Target, a bacterial molybdopterin-guanine dinucleotide biosynthesis protein A like protein: MLKDITSVQPLENYQLHLKFEDNQEGVVDISQLIEFTGIFAPLQDLTYFNQVKLNPEWGTIYWENGADLDPDVLYCIVTNQIISTYEKASFR

Starting binder, a nanobody: QVQLQESGGGLVQAGGSLRLSCAASGRTFSIILMGWFRQAPGTEREFVAAILAKAGTTYYADSVKGRFTISIDKAKNTVYLQMNSLKPEDTAVYYCAAGGSAGRGRLFSYWGQGTQVTVSS

Backbone model:
Amino acid sequence: MLKDITSVQPLENYQLHLKFEDNQEGVVDISQLIEFTGIFAPLQDLTYFNQVKLNPEWGTIYWENGADLDPDVLYCIVTNQIISTYEKASFR
Amino acid sequence: QVQLQESGGGLVQAGGSLRLSCAASGRTFSIILMGWFRQAPGTEREFVAAILAKAGTTYYADSVKGRFTISIDKAKNTVYLQMNSLKPEDTAVYYCAAGGSAGRGRLFSYWGQGTQVTVSS
Repeated sequence: MLKDITSVQPLENYQLHLKFEDNQEGVVDISQLIEFTGIFAPLQDLTYFNQVKLNPEWGTIYWENGADLDPDVLYCIVTNQIISTYEKASFR
Repeated sequence: QVQLQESGGGLVQAGGSLRLSCAASGRTFSIILMGWFRQAPGTEREFVAAILAKAGTTYYADSVKGRFTISIDKAKNTVYLQMNSLKPEDTAVYYCAAGGSAGRGRLFSYWGQGTQVTVSS
């Protein structure tokens, strides 16, 4: 079952505080997940990184240039759950 | 855009070891997550292990914890599965998988061709 992101708050460095529709929440260091290349290259600039947005219709986060991250990966990190729980949900 | 090539499968006696490799090529900067799945005849595909490509955080199915180790060589874009203390129930085709970026509607978007592992008693 997918869990929508309901809130995103940029913190210091490349950290984001995320809240999900089931009220789970936590901090993720995005610099530990991505390389700052390709579509992610502008995110290395913290001023740009901090402009992250929430898409409430899809429950995802994104940046103006179209970069985005899989909310199921973010949820697994925040909740320390086994990734296999979310493989079935990716087929919706 | 991303191609995965597995190697290292084979026939081994129970209690033995094998090491699987999966080399990724193409647009590998988009890979956040790599992992292994397996499928025995007549069963559904089963999660085995996964690793976050940059952070190195690992995840394991309960059936393989303590026996299997996933690791990554980022310079080679290659993930490994070290399989120790193999049992006949580990017999399956092992698939490498990759993904984790949004916008595709699934966690693992890229799959290898599979490599057979057969554990005899």

The site on the target combined nonpolar residues, including Leu33, Val73 and Ile77 in helices and Ile82 and Ile83 in a loop, with acidic ones such as Glu35, Asp70 and Asp72. The nanobody met it with its framework and three binding loops, CDR1 to CDR3. Both chains are numbered sequentially, without an antibody numbering scheme.

All structures and effects on binding described here came from computation, not laboratory measurement. Each mutant carried one substitution in the parent, the best binder so far, and replaced it only if predicted to bind better.

## Phe108 to leucine

Predicted affinity with leucine in place of Phe108 turned out essentially unchanged. The CDR3 phenylalanine had no steady contact, whereas leucine packed against target Tyr86. The pose shifted, however, and gains elsewhere came with losses, which may have cancelled out.

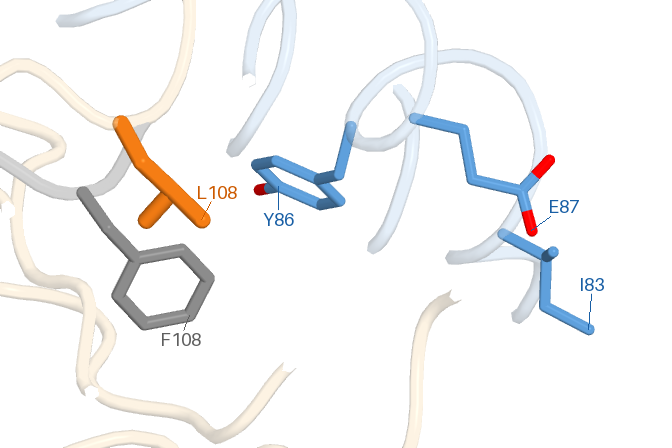
Leucine in place of Phe108 near target Ile83, Tyr86 and Glu87, with the old side chain gray, the new one orange and target residues blue. Dashes in these pictures mark polar contacts in a single prediction; the text counts only contacts that most of the models share.

## Leu33 to tyrosine

Introducing tyrosine in place of the binder's Leu33 was predicted to lower binding sharply. This CDR1 leucine had rested against target Ile83, and the mutant could not be docked with confidence. The larger, hydroxyl-bearing ring probably fitted this nonpolar patch poorly.

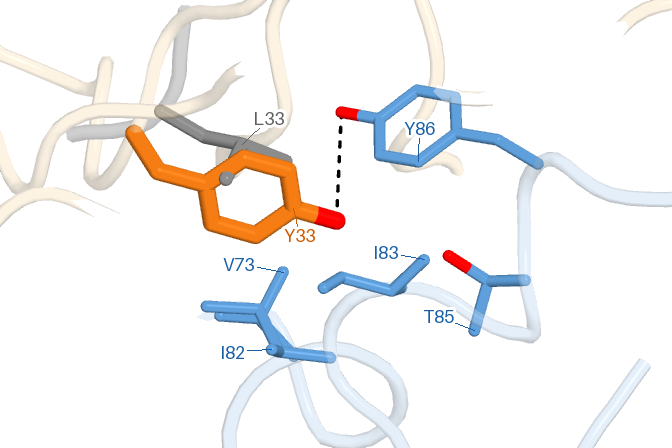
Tyrosine in place of binder Leu33, near target Val73, Ile82 and Ile83.

## Tyr59 to phenylalanine

The binder was altered by phenylalanine in place of Tyr59, and its modelled grip stayed much as it was. The CDR2 tyrosine had packed against target Ile82 and Ile83; phenylalanine lay against Asn80, Gln81 and Ile82. The hydroxyl therefore seemed dispensable.

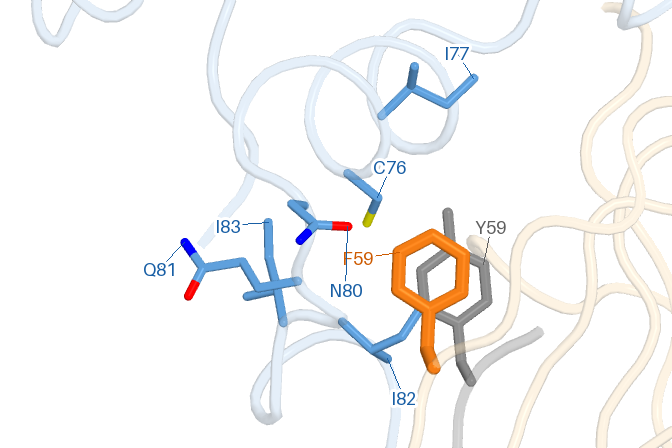
Phenylalanine in place of Tyr59, beside target Asn80 through Ile83.

## Leu52 to lysine

Carrying lysine in place of Leu52, the nanobody was predicted to be a far weaker binder than the parent. The CDR2 leucine had contacted target Ile77, and no reliable pose emerged with lysine. A charge pressed against hydrocarbon loses water without gaining a partner, a likely cause here.

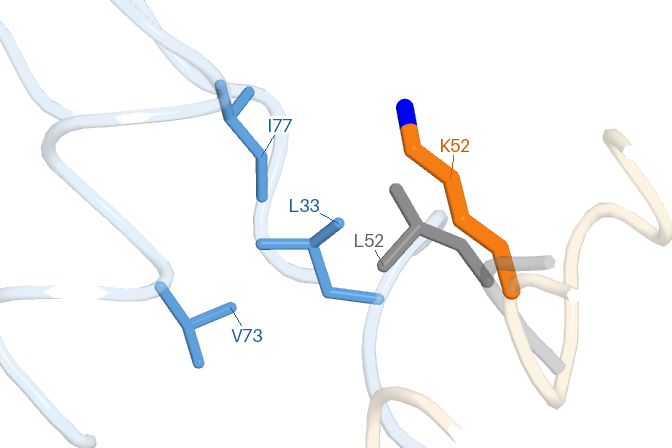
Lysine in place of Leu52, with target Leu33, Val73 and Ile77.

## Ala102 to tyrosine

Computed affinity with tyrosine in place of Ala102 was about the same. The CDR3 alanine had only grazed target Asp68 and Asp70, while tyrosine packed against Asp68. There was apparently room for a ring, but little reward for laying it on an acidic residue.

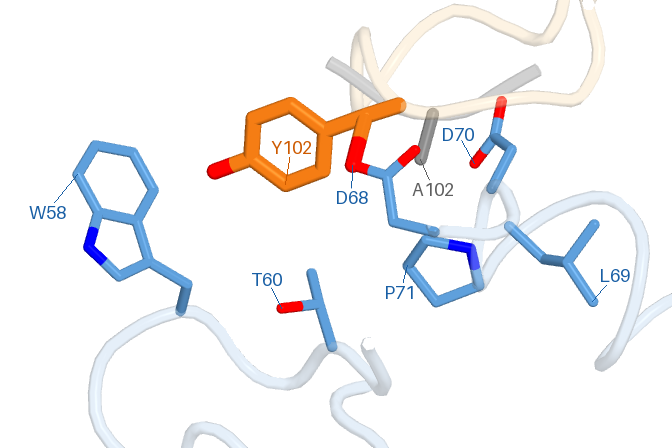
Tyrosine in place of Ala102, near target Trp58, Asp68 and Asp70.

## Ser101 to lysine

Introducing lysine in place of Ser101 lowered predicted binding. The CDR3 serine had brushed target Asp70, but despite the opposite charges, lysine left the complex without a dependable pose. Its long side chain may not have fitted.

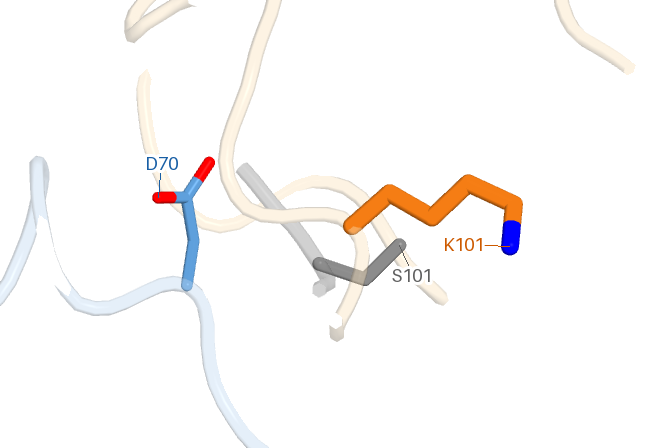
Lysine in place of Ser101, beside target Asp70.

## Ile32 to asparagine

With asparagine in place of Ile32, the binder's modelled grip loosened greatly. The CDR1 isoleucine had packed against target Ile34, whereas the mutant's placement was uncertain. A polar amide was presumably a poor partner for this hydrophobic surface.

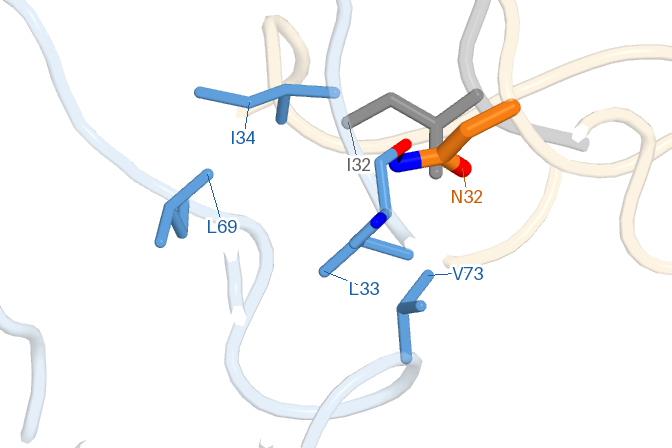
Asparagine in place of Ile32, with target Leu33, Ile34 and Val73.

## Gly105 to aspartate

Carrying aspartate in place of Gly105, the mutant was expected to bind more weakly than the parent. The CDR3 glycine had no persistent contact, and aspartate scarcely reached target Leu2. These contacts did not explain the loss, though added negative charge or reduced backbone freedom could have contributed.

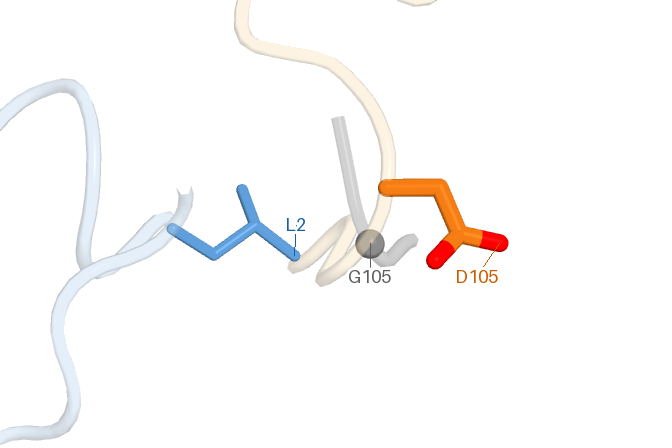
Aspartate in place of Gly105 near target Leu2, with the old binder superimposed on the new pose.

## Lys54 to tyrosine

Predicted affinity with tyrosine in place of Lys54 turned out lower. This CDR2 lysine had lain along target Ser31 through Glu35, hydrogen bonding to the backbone of Ser31 and Ile34 and forming a salt bridge with Glu35. The mutant yielded no trustworthy pose, probably because a rigid, neutral ring could not reproduce that network.

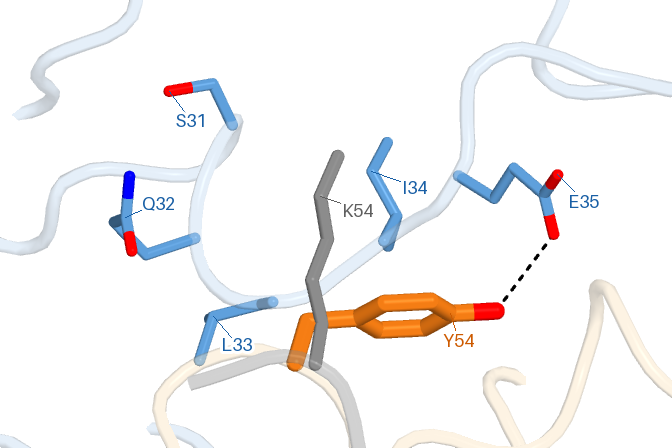
Tyrosine in place of Lys54, alongside target Ser31 through Glu35.

## Leu107 to valine

Introducing valine in place of Leu107 left predicted binding intact. Both CDR3 side chains packed against target Asp72 and Val73, suggesting that the shorter hydrocarbon sufficed.

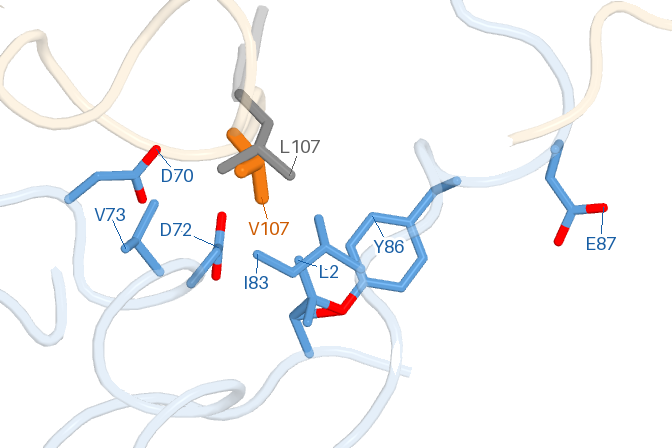
Valine in place of Leu107, near target Asp72, Val73 and Ile83.

## Ala55 to glutamine

The binder received glutamine in place of Ala55, and its computed grip hardly changed. The CDR2 alanine had shared a backbone hydrogen bond with target Gln32, whereas glutamine made only glancing contact with target Gln32 and Leu33. That bond was apparently not essential.

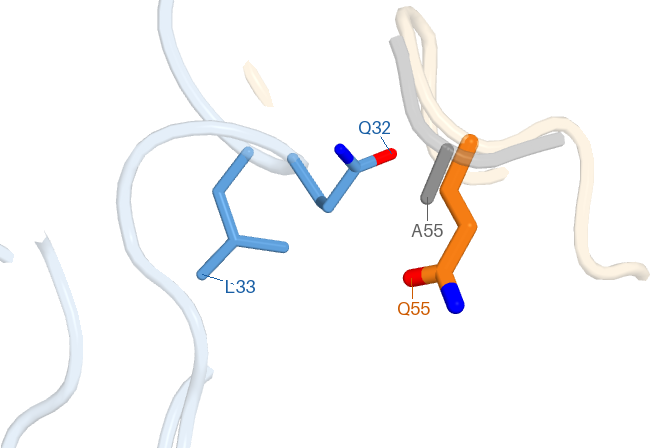
Glutamine in place of Ala55, beside target Gln32 and Leu33.

## Ala53 to arginine

Carrying arginine in place of Ala53, the mutant was predicted to bind more strongly and became the parent. The CDR2 alanine had no lasting contact, but arginine formed a salt bridge with target Glu35, the likely source of the gain. Binder Ile32 and Tyr59 also picked up contacts with target Leu33 and Asn80, respectively.

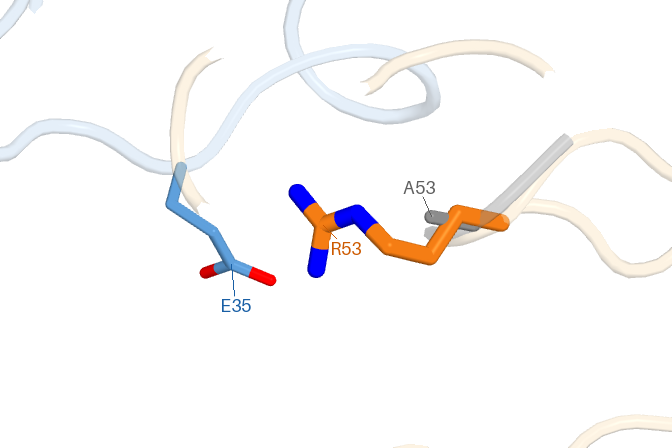
Arginine in place of Ala53, with target Glu35.

## Arg104 to tyrosine

Modelled affinity with tyrosine in place of Arg104 fell below that of the Arg53 parent. There, the CDR3 arginine formed salt bridges with target Asp4 and Asp72, hydrogen bonded to the backbone of Lys3, Trp58 and Gly59, and packed against Pro71. Tyrosine held none of these contacts, plausibly explaining the decline.

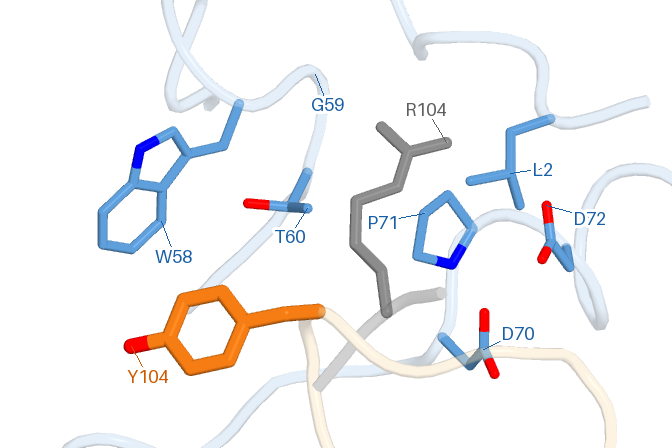
Tyrosine in place of Arg104, near target Trp58, Gly59, Pro71 and Asp72.

## Arg104 to lysine

Introducing lysine in place of Arg104 also lowered predicted binding. Lysine merely packed against target Trp58, and binder Lys54 lost its salt bridge to target Glu35. Charge alone thus seemed insufficient: arginine's flat guanidinium group can donate hydrogen bonds to more partners at once.

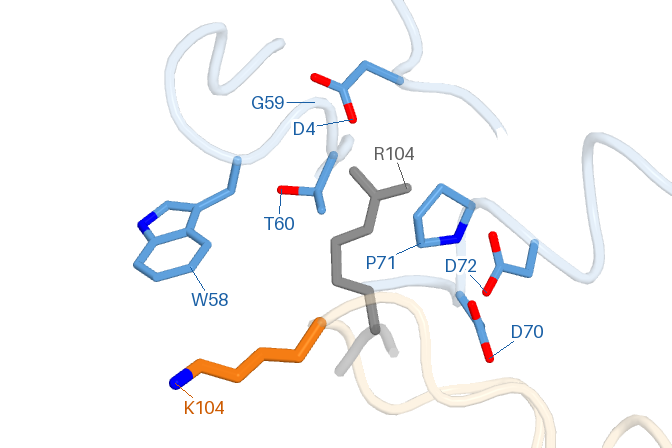
Lysine in place of Arg104, near target Asp4, Trp58 and Asp72.

## Ser101 to proline

The binder was altered by proline in place of Ser101, and its predicted grip tightened, making this mutant the parent. Serine had only skimmed target Phe40 and Asp68 through Asp70. Proline packed against Phe40 and shared a backbone hydrogen bond with Asp70. Its compact ring probably fitted where lysine had not, and may have stiffened CDR3.

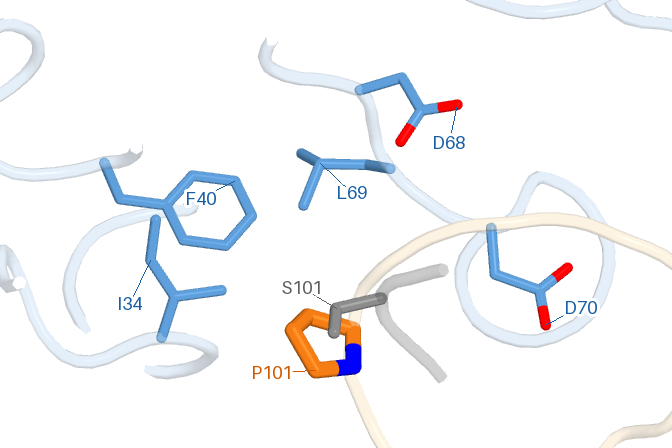
Proline in place of Ser101, with target Phe40, Leu69 and Asp70.

## Ile32 to valine

Carrying valine in place of Ile32, the mutant was computed to bind more strongly than its parent and was retained. Both side chains packed against target Leu33 and Val73, but binder Phe108 now packed against target Tyr86 and made a backbone hydrogen bond there. Unlike asparagine, valine kept the contact nonpolar, and its smaller size perhaps let the binder settle better.

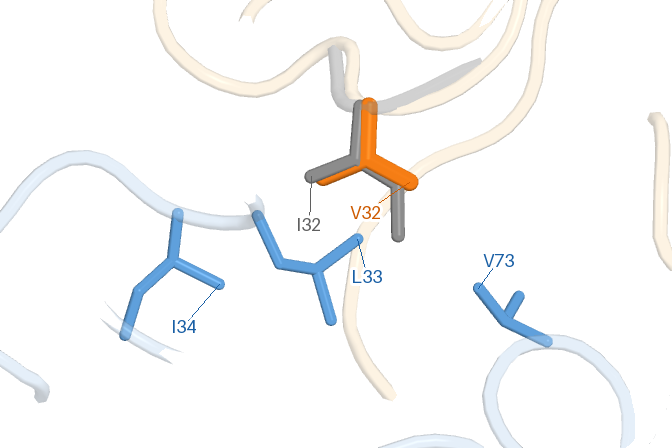
Valine in place of Ile32, with target Leu33, Ile34 and Val73.

## The resulting design

The best design combined Val32, Arg53 and Pro101. It had a confidently modelled interface and was predicted to bind far better than the starting nanobody.

Final sequence: QVQLQESGGGLVQAGGSLRLSCAASGRTFSIVLMGWFRQAPGTEREFVAAILRKAGTTYYADSVKGRFTISIDKAKNTVYLQMNSLKPEDTAVYYCAAGGPAGRGRLFSYWGQGTQVTVSS

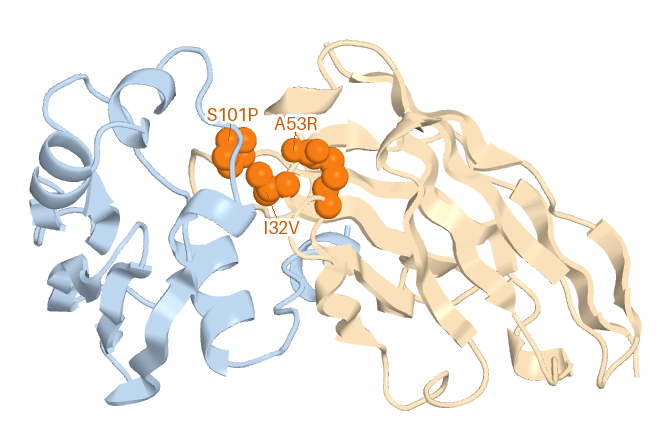
The final complex, with the target pale blue, the binder pale orange and the substituted side chains as orange spheres.

The predictions favored modest aliphatic side chains on the target's hydrophobic surface: binder Val32 against target Leu33 and Val73, binder Leu33 against Ile82, and binder Leu52 against Ile77. They also favored binder Arg53 and Lys54 facing target Glu35, a compact proline at 101 against target Phe40, and arginine specifically at 104, which in the final model held the target's Trp58 backbone and Pro71. Binder positions 55, 59, 102, 107 and 108 tolerated the alternatives tried without benefit.

The largest predicted losses came from putting polar, charged or bulky residues at binder positions 32, 33 and 52. The predictions also disfavored tyrosine at 54, lysine at 101 and aspartate at 105. Even on this acidic target, added positive charge appeared useful only where it could reach a partner without disturbing the packing.